Designing a nanobody against a DUF7793 protein

The target is a DUF7793 domain-containing protein from Chitinimonas, possibly a single domain of it: MQNTPYPLVWLGDEGILRIDYGRNPRIDLAAISSANAQHRALSLTPRPVLIRGEGTLTSTSEAEAFSISAPVCAITTAVALMQPNLAARLAVKLYLIYHRPPYPCQAFDDEAQALAWLSQYLPAMPENTAGG

The starting nanobody, numbered sequentially rather than by an antibody scheme: EVQLQESGGGLVQAGGSLRLSCAASGRTSSLNIMGWFRQAPGKEREFVAEIFWSSGRTYYADSVKGRFTISRDNAKNTVYLQMNSLKPEDTAVYYCAATLRYSKTGPYWGQGTQVTVSS

Structure prediction before any mutation:
């Protein structure tokens, strides 16, 4: 069966796309390409994205190059990176300085704050909300 | 897999109204988003509106806000697009689209229905 394995990708009810690379991931080109393909299958429009992984996260230079490439940029309005430890935050800051993604991209250690920040990159709601 | 069938296109004068329908069939129990796109001759396909199936939340392109309304009938697995105050710039083939919550194979598209708005 193929319920597997990471990356897990799903679209939340509010329209924010989640990508979970799991524990101690090595994010290579195959993994990020899989996440991108799943994102395209789940969304009709570009989405703000929450990315998480736990433990030690590593990535290859090919995956990092892909992360700022046209296939990613075409479907991504912003990225929040969940980074709960100092080494990960420093690595993310170096990544951001070196690659300079063309979309808004920030690291967070609190998921509620990340989701709140991402919500500003959702399409505007109509004046009459779905509460009616 | 899901199949989508649009209907309701036609010719209408500027300022008029039209209502499009899209019925989904097949594995509809996991419908997540349904929506409408349009493509005018020589242009890229562009987003018009979408509705989240479970919550009913809707989103619109800026060019149609206030004029178009997307809605759903969950019992009929059908999404509608009510188009009011139509302009010649709305002339296009309108495509229904859908995604599933758990499928890695999407989005799914209808065949399109022509809307022509004469001045």

All structures and outcomes here are computed predictions, and none has been checked by experiment.

What happens when the binder's Ser55, in CDR2, changes to Asn?

Result: The candidate is expected to be a stronger binder. Ser55 only grazes target Asp13, whereas the longer Asn hydrogen-bonds to its backbone. Binder Phe52 and Ser54 also gain contacts with Asp13, suggesting a closer fit against this loop. Asn55 is carried forward.

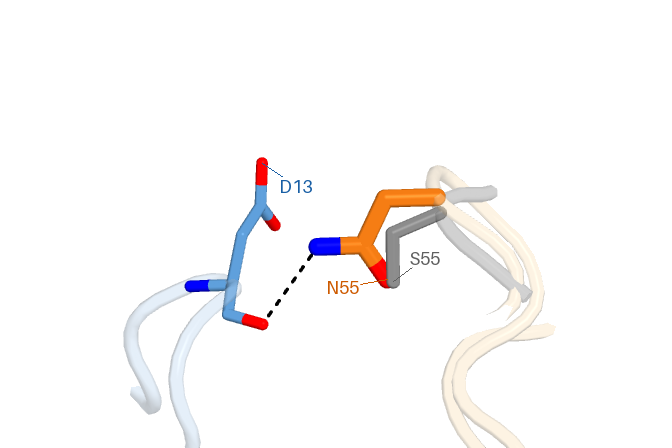
Ser55 to Asn near target Asp13, with the old side chain gray, the new one orange and target residues blue. Dashes in these pictures mark polar contacts in a single prediction; the description keeps to bonds found in a majority of the models.

How does the binder fare with Asn32 to Met in CDR1 and Lys104 to Arg in CDR3?

Result: It outperforms the best design so far in silico. Asn32 hardly reaches target Leu11 and Leu42, while the nonpolar Met packs against Leu11. Arg104 keeps the lysine's contact with target Gln38 and adds a hydrogen bond to it. Either could explain the gain, and both are kept.

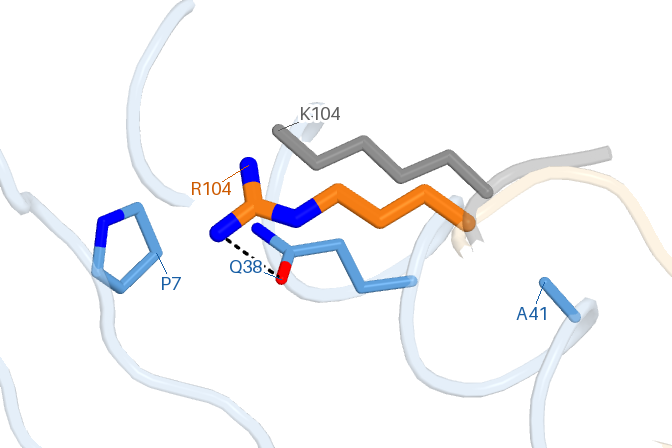
Lys104 to Arg, with target Pro7, Gln38 and Ala41.

What follows from changing Glu50 to Ile in CDR2?

Result: The substitution is predicted to destabilize the complex severely. Glu50 forms a salt bridge with target Arg47 and a hydrogen bond with target Thr45. Ile can make neither, which probably explains why no reliable binding pose emerges. Glu50 stays.

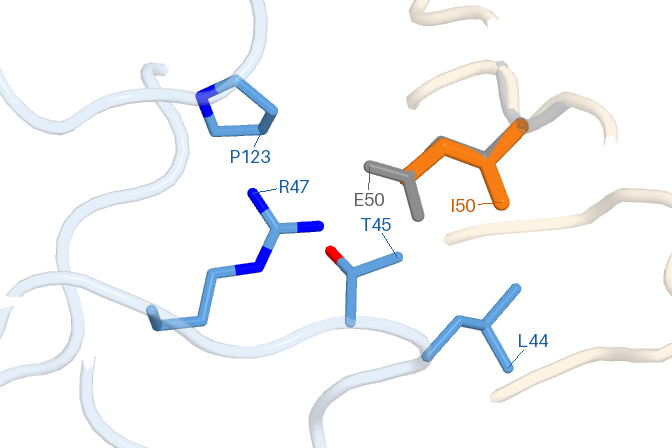
Glu50 to Ile, overlaid on the earlier pose, with target Leu44, Thr45, Arg47 and Pro123.

What is the effect of Phe52 to Tyr in CDR2 with Ala98 to Val in CDR3?

Result: This candidate underperforms in silico. Phe52 rests against target Leu11, Asp13, Gly15 and Arg47. Tyr hydrogen-bonds to Arg47 but packs only against Gly15, and binder Glu50 loses its bond to target Thr45. Val98 gives up the alanine's faint contact with target Leu44. The added hydroxyl may disturb its neighbours, though Val98 could also be responsible. Neither is kept.

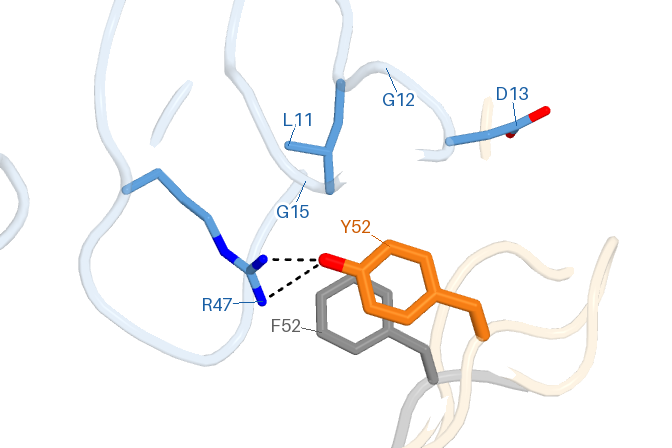
Phe52 to Tyr, with target Leu11, Gly12, Asp13, Gly15 and Arg47.

How does the complex respond to Gly106 to Asn in CDR3?

Result: A much weaker binder is expected. Gly106 makes only glancing contact with target Ala41, yet with Asn there is no dependable pose. So small a contact does not explain the drop; the loop may need glycine's flexibility or lack of bulk. Gly106 stays.

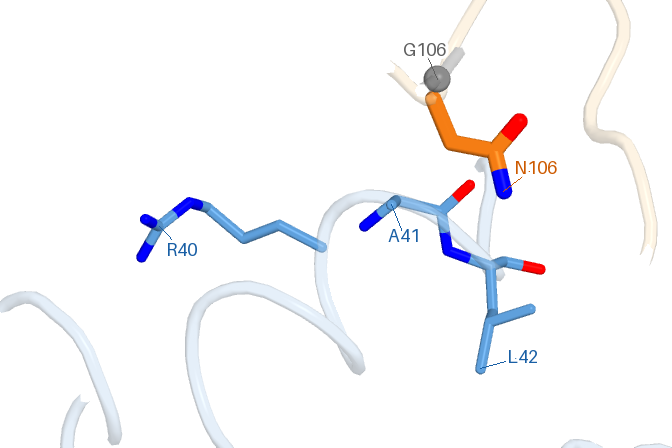
Gly106 to Asn, overlaid on the earlier pose, with target Arg40, Ala41 and Leu42.

What about Phe52 to Leu in CDR2?

Result: The change is predicted to stabilize the complex. Leu trades the ring's contacts with target Leu11, Asp13 and Arg47 for one with Glu14, while staying against Gly15. Binder Ser54 now bonds to the backbone of target Asp13 as Asn55 lets go, and binder Met32 and Glu50 pack against target Asp13 and Thr45, respectively. Removing the ring may let these neighbours settle. Leu52 is carried forward.

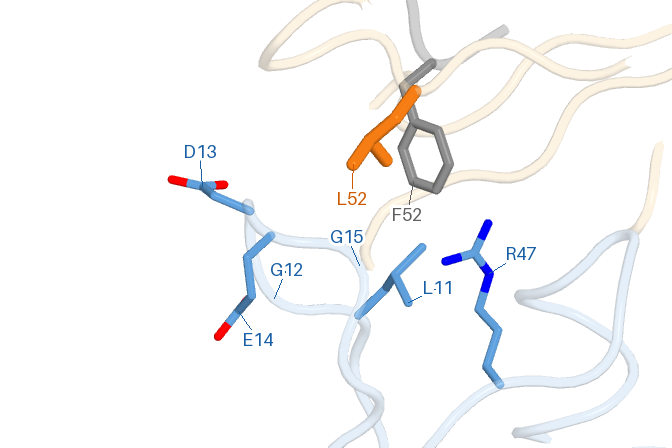
Phe52 to Leu, with target Leu11, Gly12, Asp13, Glu14, Gly15 and Arg47.

What do Arg101 to Gln and Thr105 to Val, both in CDR3, do together?

Result: The candidate underperforms by a wide margin in silico. Arg101 forms a salt bridge with target Asp13 and hydrogen-bonds to the backbone of target Leu11, partly through its own backbone. The uncharged Gln merely brushes target Leu42, and binder Leu52 loses its packing too. Thr and Val at 105 both barely reach target Ala41, so losing Arg101 is the likelier cause. Both substitutions are dropped.

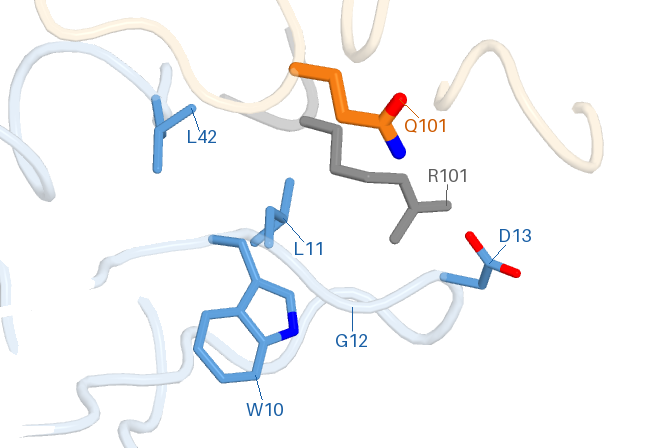
Arg101 to Gln, with target Trp10, Leu11, Gly12, Asp13 and Leu42.

How does pairing Ser54 to Thr with Tyr59 to Asn in CDR2 turn out?

Result: The pair is expected to make a stronger binder. Thr54, like Ser, packs against target Asp13 and bonds to its backbone. The smaller Asn59 keeps the tyrosine's contact with target Pro123 but loses that with Thr45. These contacts do not explain the gain or show which substitution supplies it. Both are carried forward.

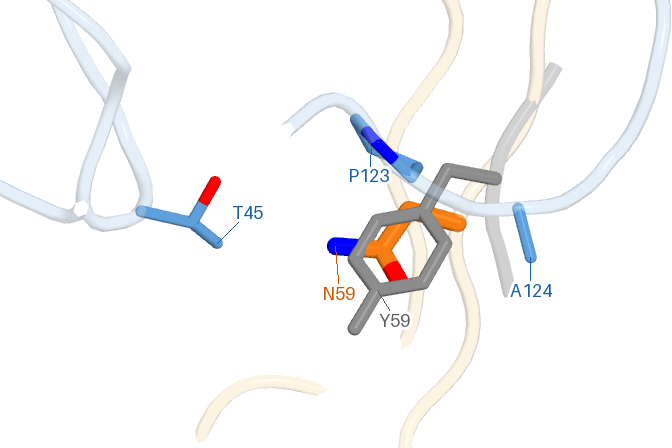
Tyr59 to Asn, with target Thr45, Pro123 and Ala124.

What comes of Met34 to Tyr in CDR1 and Asn55 to Tyr in CDR2?

Result: Together they are predicted to destabilize the complex. Position 34 stays at the fringe of target Leu44. Tyr55 packs against target Asp13 and Glu14, which Asn only skims in the best design so far, so added contact does not ensure improvement. Position 34 usually faces the nanobody's core, where a ring might fit poorly, but neither change is isolated. Both are dropped.

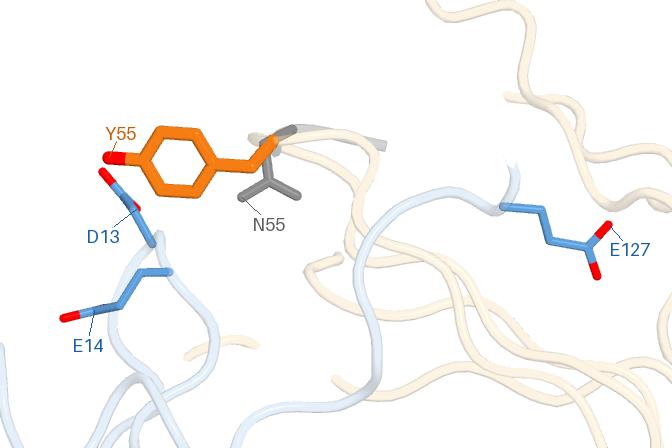
Asn55 to Tyr, with target Asp13, Glu14 and Glu127.

How does the binder respond to Arg57 to Lys in CDR2 and Arg101 to Val in CDR3?

Result: It is expected to be a far weaker binder. Arg57 lies against target Leu122 and Pro123 and bonds to the Pro123 backbone, whereas Lys only grazes target Met125. Val101 loses the salt bridge to target Asp13 and the bonds to target Leu11. This again points to Arg101, although Lys57 may share the blame. Both arginines stay.

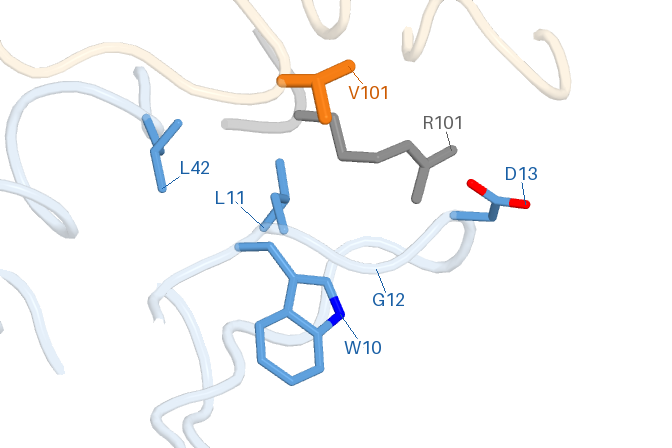
Arg101 to Val, with target Trp10, Leu11, Gly12, Asp13 and Leu42.

What happens with Thr54 to Lys in CDR2?

Result: The candidate performs about the same in silico. Lys still packs against target Asp13 but loses the hydrogen bond to its backbone, while binder Tyr102 gains contact with target Trp10. The positive charge forms no salt bridge with the nearby acid. Thr54 is retained.

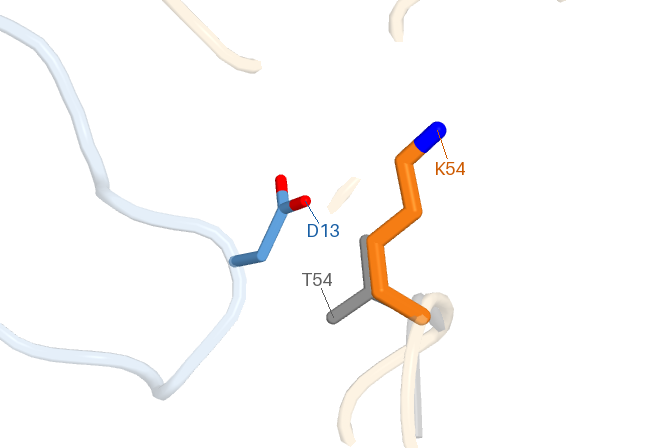
Thr54 to Lys, with target Asp13.

What is the effect of Thr58 to Ile in CDR2?

Result: Predicted stability is essentially unchanged. Thr58 hardly meets target Pro123, and Ile packs against target Pro126 instead. This nonpolar contact near the end of the target chain seems to add little, and Thr58 stays.

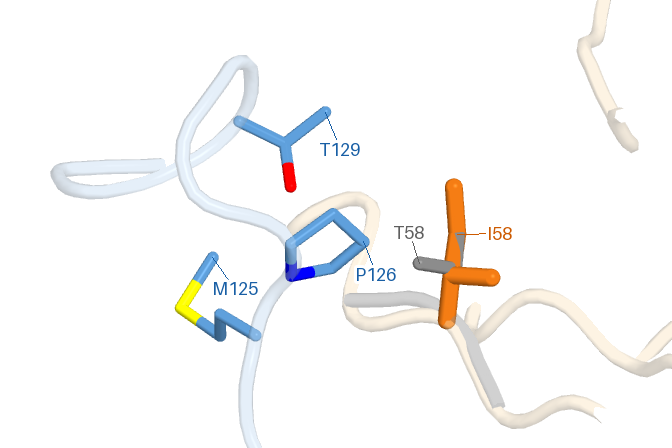
Thr58 to Ile, with target Met125, Pro126 and Thr129.

How does Pro107 to Asp in CDR3 fare?

Result: It is predicted to destabilize the complex greatly. Pro107 sits against target Ala41 and Leu44, and with Asp no convincing pose is found. A charge probably suits this nonpolar patch badly, and the loop also loses proline's rigidity. Pro107 stays.

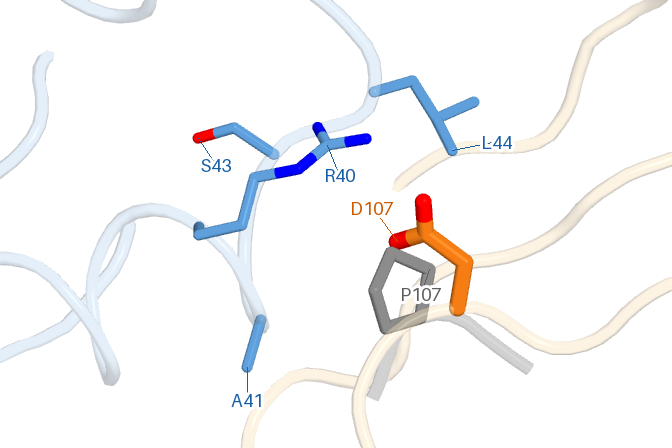
Pro107 to Asp, with target Arg40, Ala41, Ser43 and Leu44.

What follows from Ala97 to Gly and Tyr102 to Asn, both in CDR3?

Result: The candidate underperforms heavily in silico. Without the alanine's methyl group, position 97 barely reaches target Leu44. Asn102 loses the tyrosine's light contacts with target Val9, Gln38 and Leu42. Binder Arg101 also loses its backbone-to-backbone bond with target Leu11, and binder Met32 and Leu52 lose some packing, so either change may have shifted the loop. Neither is kept.

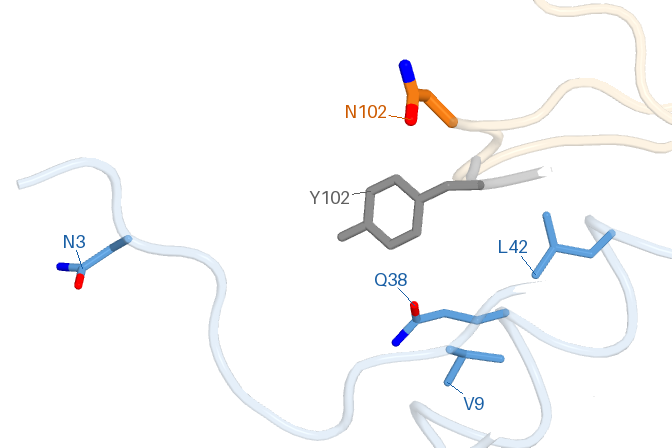
Tyr102 to Asn, with target Asn3, Val9, Gln38 and Leu42.

What do Asn59 to Tyr in CDR2 and Ala97 to Ile in CDR3 do?

Result: A weaker binder is expected. Tyr59 contacts target Pro123 as Asn does, and Ile97 contacts target Leu44 as Ala does. Binder Glu50 and Arg104 gain contacts, but binder Pro107 leaves target Leu44 and Met32 leaves target Asp13. The bulkier Ile may crowd out Pro107, or restoring Tyr59 may undo an earlier gain. Both are dropped.

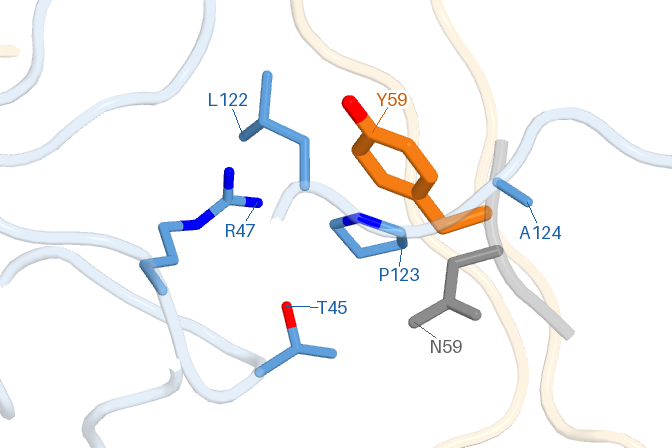
Asn59 to Tyr, with target Thr45, Arg47, Leu122, Pro123 and Ala124.

What happens when Leu52 changes to Met in CDR2?

Result: The candidate is expected to bind about as well. Leu packs against target Glu14 and Gly15, while Met only skims these and target Asp13 and Arg47. Being nonaromatic may therefore matter more here than any particular contact. Leu52 is retained.

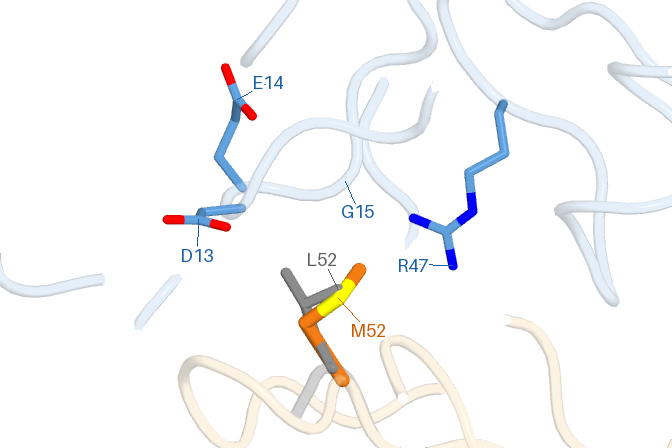
Leu52 to Met, with target Asp13, Glu14, Gly15 and Arg47.

The best design overall carries Asn32 to Met, Phe52 to Leu, Ser54 to Thr, Ser55 to Asn, Tyr59 to Asn and Lys104 to Arg. It far outperforms the starting nanobody in silico, and its interface is predicted with confidence.

Its sequence is: EVQLQESGGGLVQAGGSLRLSCAASGRTSSLMIMGWFRQAPGKEREFVAEILWTNGRTNYADSVKGRFTISRDNAKNTVYLQMNSLKPEDTAVYYCAATLRYSRTGPYWGQGTQVTVSS

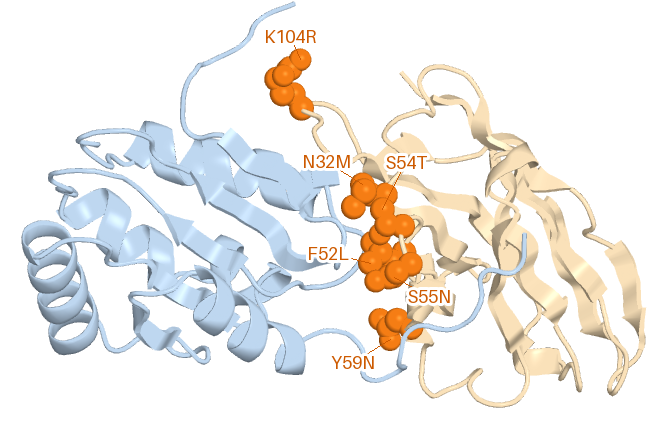
The final complex, with the target pale blue, the binder pale orange and side chains that differ from the start as orange spheres.

The predictions favor a binder that pairs charges with the target: Glu50 facing target Arg47 and Thr45, and Arg101 facing target Asp13 and the Leu11 backbone. They also favor nonpolar cover for two target leucines, with binder Met32 and Ile33 on Leu11, and binder Ile33, Phe37, Ala97 and Pro107 around Leu44, joined by Thr99. Binder position 52 does best with Leu or Met, and position 106 with Gly rather than Asn. Binder Arg57 and Asn59 meet target Pro123, while positions 54 and 58 tolerate some variety.

The clearest things to avoid are removing the acid at binder position 50, adding a side chain at 106 and putting an acid at 107. Replacing Arg101, resizing Ala97 and introducing Tyr at 52 or 55 also look unfavorable, though each of these rests on paired substitutions.